Designing a small binder for a Chloroflexota cupin protein

The target was a cupin domain-containing protein from Chloroflexota, and this sequence may represent just one domain of it.

Target sequence: MLRRLDPERELVTFDGSRIVEVLGRVATDNAAMSVARIVMPAGRGQPLRRNRFHEVLIVVEGSCEVALPTGTLVLRPNDVLELPALTLYAECGGANGCVAWAICTPAFSRDLVEFLA

Starting binder, an 86-residue miniprotein: SDFEKIDLDAFKGKNPEETIKILKEQAEELEFDVKIEKRELEGAVVVKAYVEKDGRKGVVSVTLFTSGIINVTNRYDGTYEEKMFN

The site combined target strands, including Glu65, Ala67, Thr72 and Tyr89 to Cys92, with loops carrying Phe14, Leu48, Pro69, Leu88 and Leu116. All structures and binding effects described here were predicted, and none was measured. Each variant was compared with its parent, the best design up to that point.

The first variant changed aspartate 9 to glutamate, isoleucine 69 to threonine, arginine 75 to lysine and methionine 84 to arginine. Binder Asp9 had no stable contact, Ile69 grazed target Ala67, Gly71 and Thr72, Arg75 lay against target Phe14, and Met84 against target Ala67 and Glu91. The combination was predicted to be neutral, and the parent stayed. Thr69 hydrogen-bonded to target Thr72 and Arg84 formed a salt bridge with target Glu65, but Lys75 lost Phe14, so gains and losses may have cancelled.

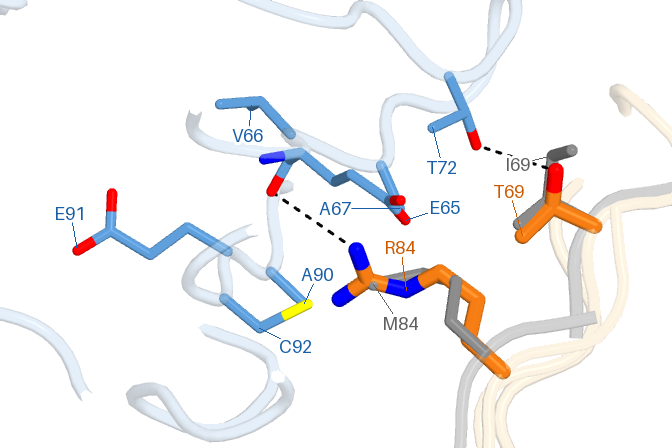
Methionine 84 to arginine and isoleucine 69 to threonine near target Glu65 and Thr72, with old side chains gray, new ones orange and target residues blue. Here and below, any dashes link polar atoms that lie close in one sampled model; the text counts only contacts that most of the models share.

Next came threonine 63 to tryptophan, serine 67 to asparagine, tyrosine 80 to asparagine and asparagine 86 to histidine. The original residues touched, respectively, target Leu48, the Leu68 to Thr70 stretch, the surface around Phe14, and Glu65 and Thr72. The set was predicted to be severely damaging. No reliable binding position emerged, and no single substitution could be blamed.

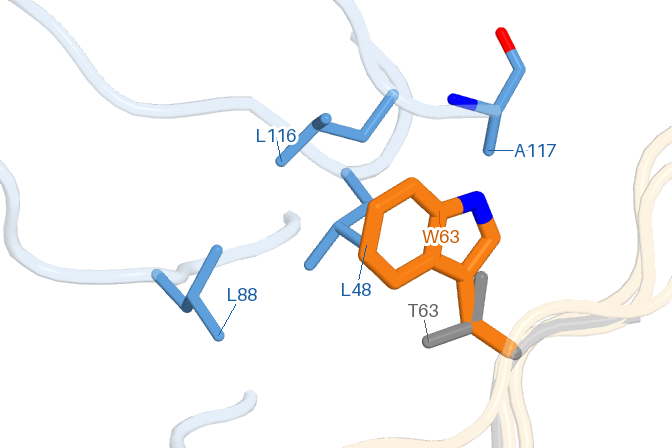
Threonine 63 to tryptophan near target Leu48, overlaid on the parent's pose.

Leucine 41 to alanine shortened a strand side chain that nestled against target Leu88 and Leu116. This was expected to reduce affinity sharply. The binder could not be placed with confidence, suggesting that it relied on leucine's reach to cover these hydrophobic residues.

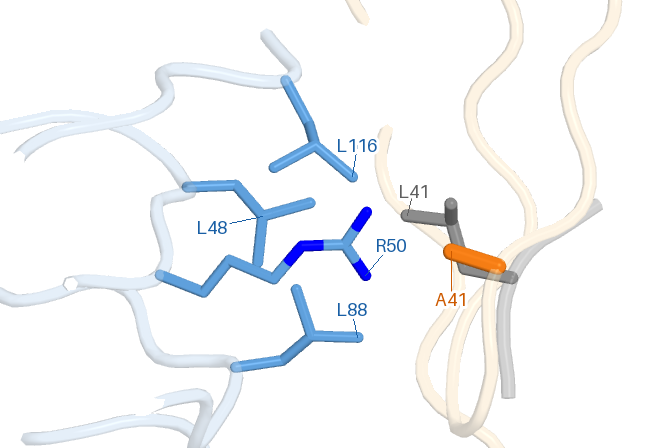
Leucine 41 to alanine near target Leu88 and Leu116.

Another variant combined phenylalanine 65 to isoleucine, serine 67 to leucine, isoleucine 69 to threonine and tyrosine 80 to isoleucine. Binder Phe65 covered target Leu48, Ala67 to Pro69, and Ala90, while Ser67 and Tyr80 bonded to target backbone and Ile69 made only glancing contact. It came out far behind in the prediction, with no dependable pose. Losing two aromatic rings and the serine hydroxyl together plausibly removed too much.

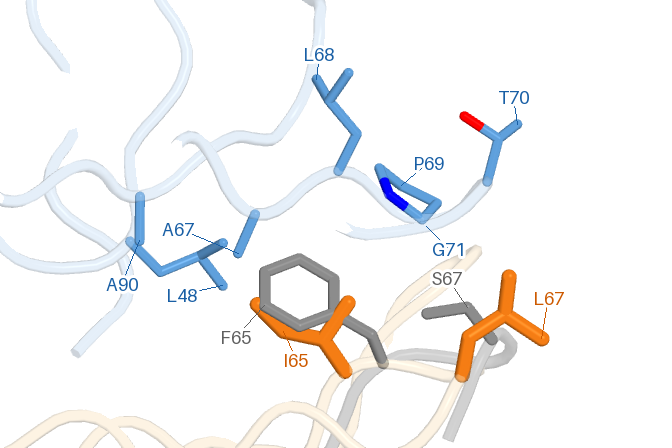
Phenylalanine 65 to isoleucine and serine 67 to leucine near target Leu48 and Pro69.

Asparagine 86 to tyrosine replaced the binder's last residue, which hydrogen-bonded to target Glu65 and Thr72. The substitution was predicted to be deleterious. Tyrosine kept the Glu65 bond but merely rested against Thr72, so the compact amide probably suited this polar pair better.

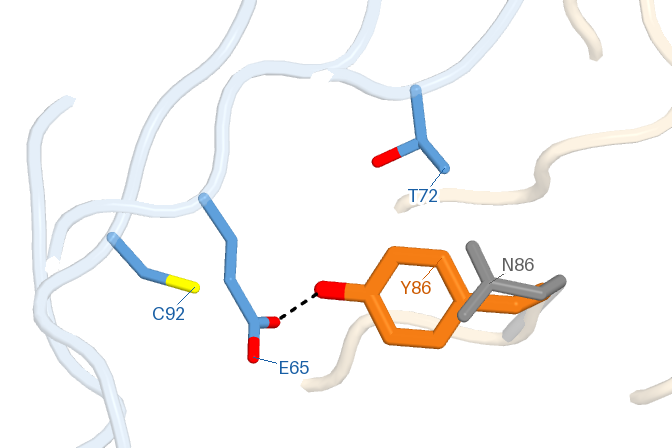
Asparagine 86 to tyrosine near target Glu65 and Thr72.

Leucine 41 to lysine was paired with glutamate 42 to glutamine, the first contacting target Leu88 and Leu116 and the second just brushing Leu88. The pair was predicted to be highly damaging, and the complex was uncertain. A charge between target leucines was a likely cause, though it was not tested alone.

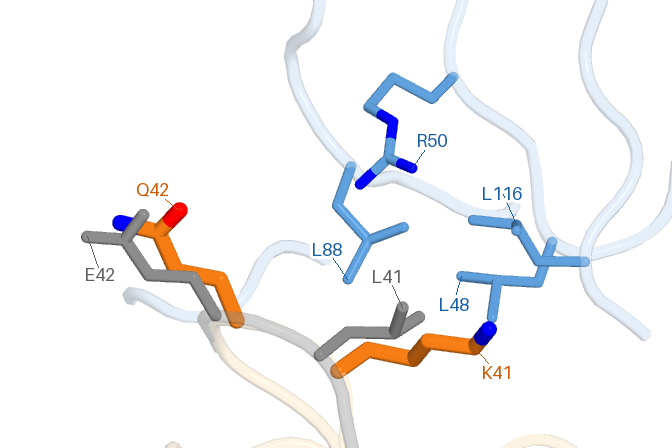
Leucine 41 to lysine and glutamate 42 to glutamine near target Leu88 and Leu116.

The following variant changed arginine 39 to alanine, serine 61 to proline, asparagine 71 to glutamine and tyrosine 80 to isoleucine. Binder Arg39 formed a salt bridge with target Glu114, despite lying near the like-charged Arg50. Ser61 touched target Ala117, Asn71 skimmed target Pro47, Leu48 and Ala90, and Tyr80 spanned target Phe14, Asp15, Gly45 and Pro47. A large loss of affinity was expected. The salt bridge vanished and Ile80 retained only Phe14, while proline, lacking a backbone NH, may also have disturbed its strand.

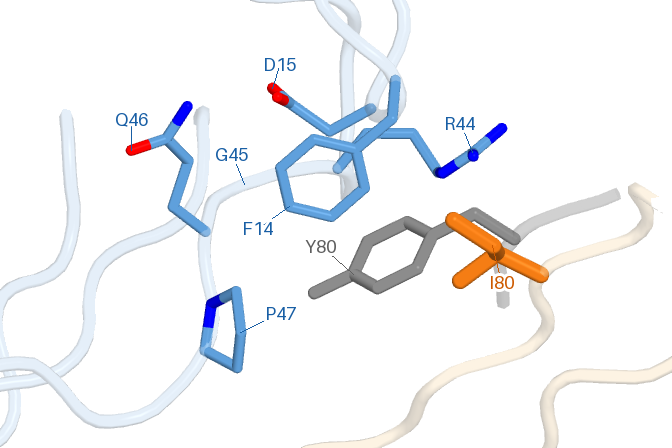
Tyrosine 80 to isoleucine near target Phe14, Asp15 and Gly45.

Isoleucine 69 to threonine was then tried alone, where the old side chain scarcely reached target Ala67, Gly71 and Thr72. It was expected to enhance affinity and became the parent. Thr69 hydrogen-bonded to target Thr72, and binder Asn86 settled against that same residue, although binder Ser67 lost its bond to target Leu68. Threonine kept the branched shape that strands favor while apparently giving an underused position a polar partner.

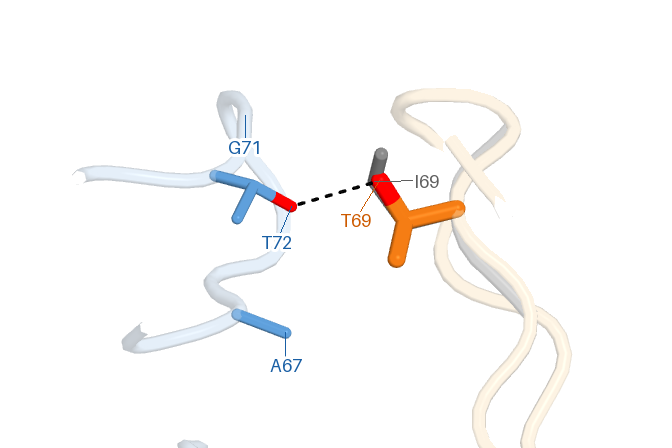
Isoleucine 69 to threonine near target Thr72.

On this parent, phenylalanine 65 to leucine accompanied methionine 84 to histidine. The ring had covered the patch between target Leu48 and Ala90, and the methionine had touched target Ala67 and Glu91. The variant came out behind in the prediction. Leu65 kept only target Ala67 and His84 packed only against target Cys92, so thinner hydrophobic coverage was the likely cost.

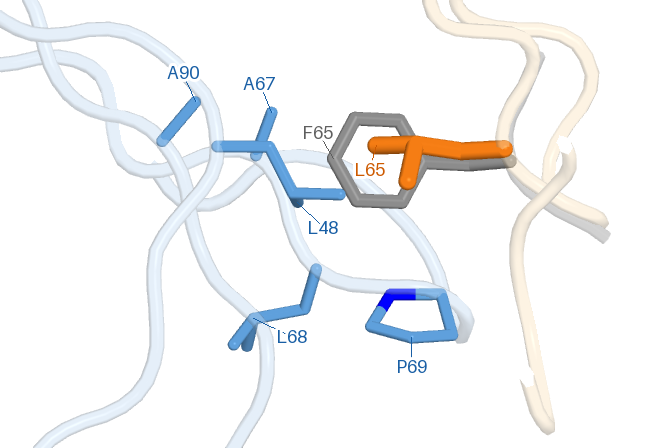
Phenylalanine 65 to leucine near target Leu48, Ala67 and Ala90.

Leucine 41 to glutamine and glutamate 42 to isoleucine altered the residues facing target Leu88 and Leu116. Together they were predicted to be strongly deleterious, leaving no trustworthy pose. A hydrophobic neighbor apparently could not compensate for a polar residue at binder position 41.

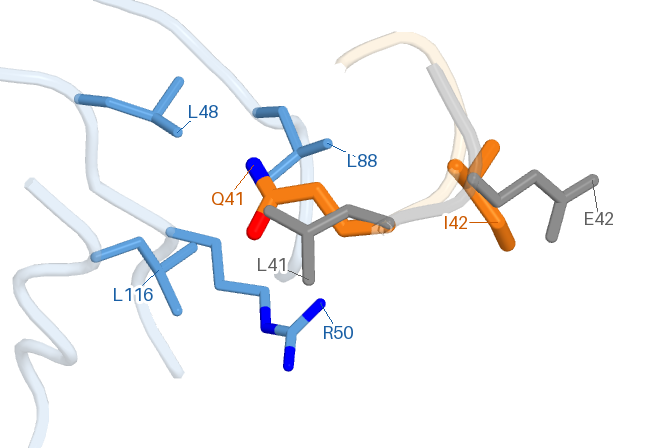
Leucine 41 to glutamine and glutamate 42 to isoleucine near target Leu88 and Leu116, overlaid on the parent's pose.

Serine 61 to glutamine, phenylalanine 65 to alanine, glutamate 82 to proline and methionine 84 to glutamate came together. The old residues met, in order, target Ala117, the Leu48 to Ala90 patch, Gly45 and Cys92, and Ala67 and Glu91. Predicted affinity fell steeply, and placement was unreliable. Removing the ring, putting proline in a strand and adding an acid near target glutamates could each have contributed.

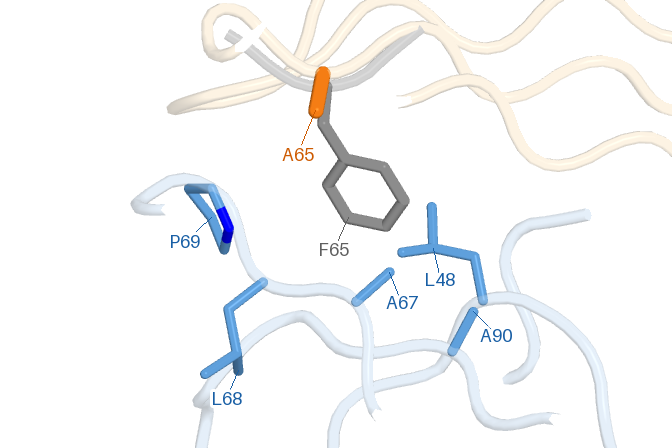
Phenylalanine 65 to alanine near target Leu48 and Pro69, overlaid on the parent's pose.

A further variant carried glutamate 42 to glutamine, phenylalanine 65 to alanine, arginine 75 to isoleucine and asparagine 86 to valine. These positions had respectively grazed target Leu88, covered the hydrophobic patch, leaned on target Phe14 and bonded to target Thr72. It finished far behind in the prediction, without a credible complex. Loss of the Phe65 ring was again a suspect, though not isolated.

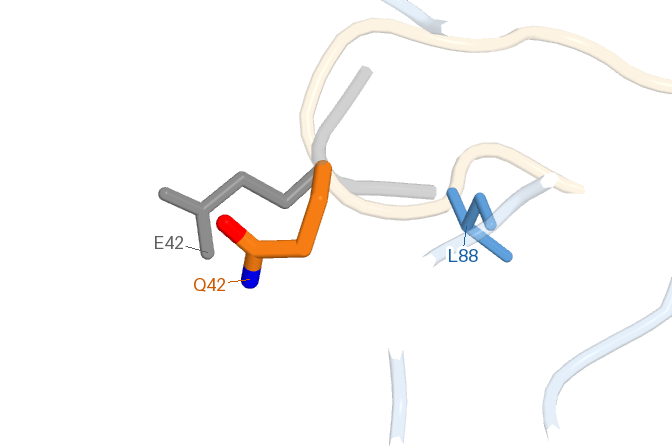
Glutamate 42 to glutamine near target Leu88, overlaid on the parent's pose.

Leucine 41 to methionine, beside target Leu88 and Leu116, was combined with arginine 75 to asparagine, beside target Phe14. This was predicted to be very damaging, and no convincing pose was found. Methionine is also hydrophobic, so either leucine's branched shape mattered, or arginine's length did, or both.

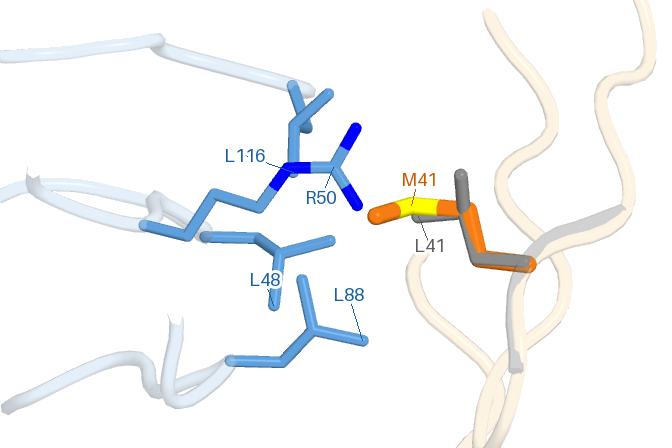
Leucine 41 to methionine near target Leu88 and Leu116, overlaid on the parent's pose.

Threonine 66 to serine and glutamate 82 to glutamine changed residues that bonded to the backbone of target Pro69 and Gly45, respectively. The pair was predicted to be advantageous and was carried forward. Ser66 lost its bond, but Gln82 lay against Gly45 and bonded to the backbone of target Glu91. Binder Phe65 also gained target Tyr89, and Met84 gained target Cys92. Glutamine seemed the likelier contributor, since its amide can donate hydrogen bonds and brings no negative charge near Glu91.

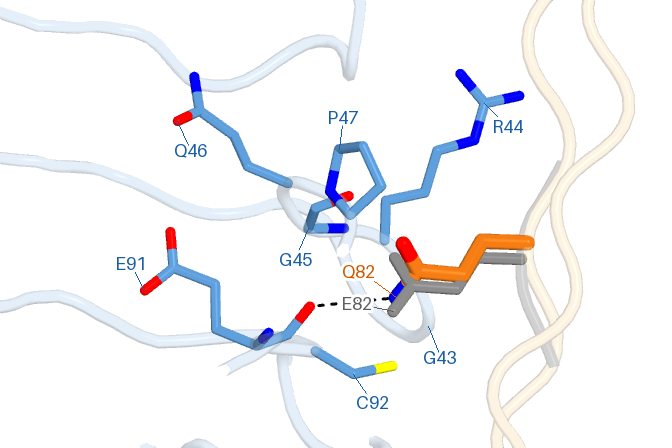
Glutamate 82 to glutamine near target Gly45 and Glu91.

Methionine 84 to arginine was next tested alone, with the methionine now touching target Ala67 and Ala90 to Cys92. It was expected to reduce affinity. Arg84 bonded to the backbone of target Glu65 and Ala90 but packed only against Ala67, and binder Phe65 lost target Tyr89 and Ala90. The new bonds apparently did not repay the lost packing, a cost that Thr69 may have masked in the first variant.

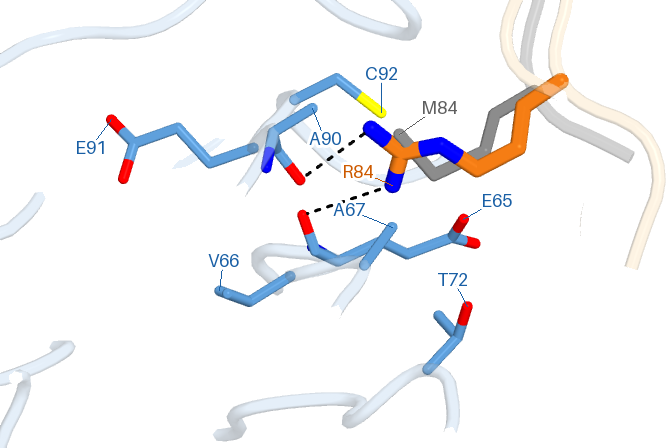
Methionine 84 to arginine near target Glu65, Ala67 and Ala90.

Arginine 39 to lysine, leucine 41 to tryptophan, valine 46 to isoleucine and methionine 84 to tyrosine followed. The parent's residues lay, in order, by target Arg50, Leu88 and Leu116, Ala117, and the surface around Ala90. The set was predicted to be strongly deleterious. Lys39 made no stable contact, Trp41 exchanged Leu88 for Arg50, Ile46 reached target Leu48 and Leu116, and Tyr84 lost target Ala67. The larger side chains may have disturbed the overall fit.

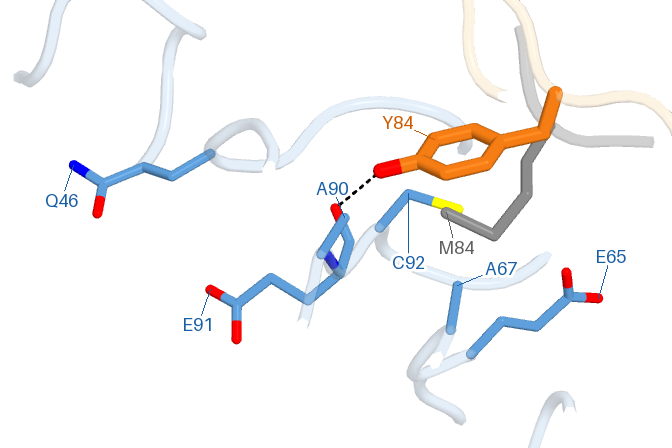
Methionine 84 to tyrosine near target Ala90, Glu91 and Cys92.

Another set comprised threonine 63 to methionine, asparagine 71 to phenylalanine, tyrosine 80 to isoleucine and methionine 84 to leucine. These had touched target Leu48, Pro47 and Ala90 lightly, Phe14, Asp15 and Gly45, and the Ala90 surface, respectively. The prediction put this variant far behind. Met63 and Phe71 added packing, but Ile80 lost Asp15 and Gly45, and Leu84 hardly reached the target. Those losses probably outweighed the gains.

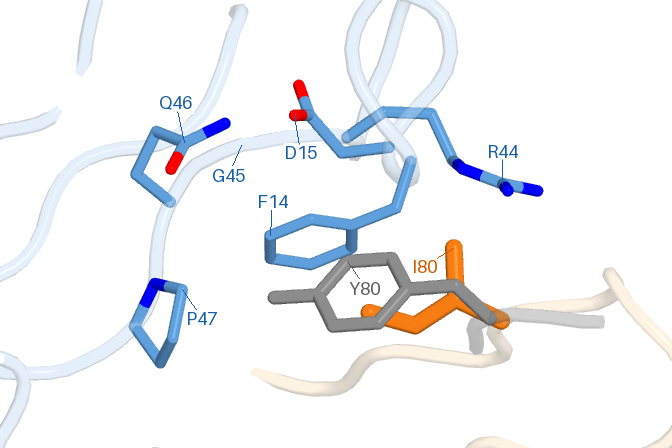
Tyrosine 80 to isoleucine near target Phe14, Asp15 and Gly45.

Glycine 43 to tryptophan enlarged a loop residue that only just reached target Pro69. It was expected to reduce affinity greatly. The ring did pack against Pro69, while binder Phe65 lost target Tyr89 and Gln82 loosened from target Gly45. These contacts hardly explained so large a drop; the loop may have needed glycine's backbone freedom.

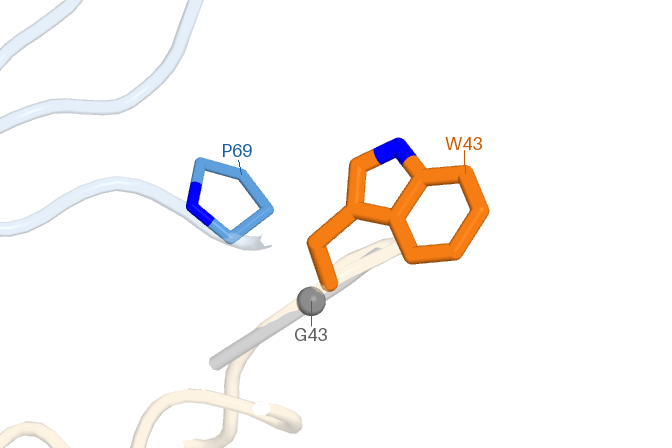
Glycine 43 to tryptophan near target Pro69.

Serine 1 to asparagine, glutamate 40 to aspartate, serine 66 to threonine and asparagine 71 to aspartate were made together. The first two positions had no stable contacts, Ser66 grazed target Pro69, and Asn71 grazed target Pro47 and Ala90. The combination was predicted to be beneficial and was kept. Thr66 restored the bond to the Pro69 backbone, Asp71 packed against Ala90, binder Ser67 regained target Leu68, and Tyr80 met target Arg44. A better-seated loop may have helped, but no substitution could be credited alone.

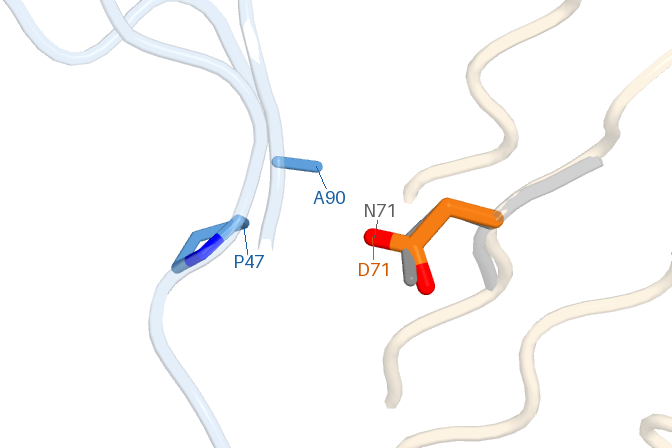
Asparagine 71 to aspartate near target Pro47 and Ala90.

This was the best design overall, far ahead of the start in the prediction. It carried Asn1, Asp40, Thr69, Asp71 and Gln82, with position 66 back at threonine.

Final sequence: NDFEKIDLDAFKGKNPEETIKILKEQAEELEFDVKIEKRDLEGAVVVKAYVEKDGRKGVVSVTLFTSGTIDVTNRYDGTYEQKMFN

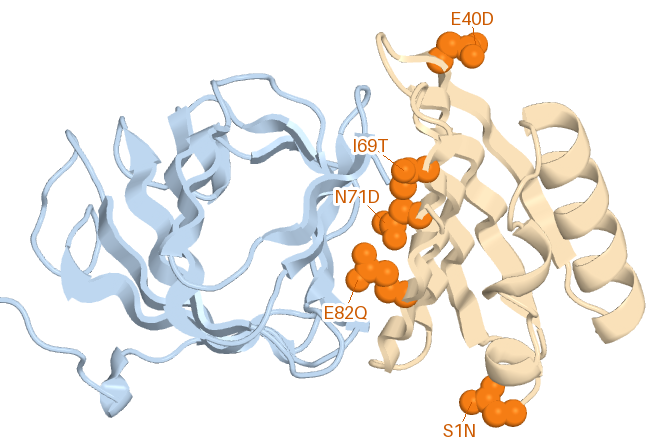
The final complex, with the target pale blue, the binder pale orange and side chains that differ from the start as orange spheres.

For this target, the predictions favored a binder with well-fitted hydrophobic side chains: Leu41 against target Leu88 and Leu116, Phe65 over the patch around target Leu48 and Ala90, and Met84 along target Ala90 to Cys92. Tyr80 spanned target Phe14 to Gly45, although it, like Phe65, was only ever changed in combination. Around these, the predictions favored neutral hydrogen-bonding residues: Thr66 and Ser67 at the backbone of target Leu68 and Pro69, Thr69 at target Thr72, Gln82 between target Gly45 and Glu91, and Asn86 at target Glu65 and Thr72. They disfavored shortening Leu41, putting arginine at 84, and adding bulky rings at 43 or 86, and every variant that gave up Phe65 or Tyr80 fell behind.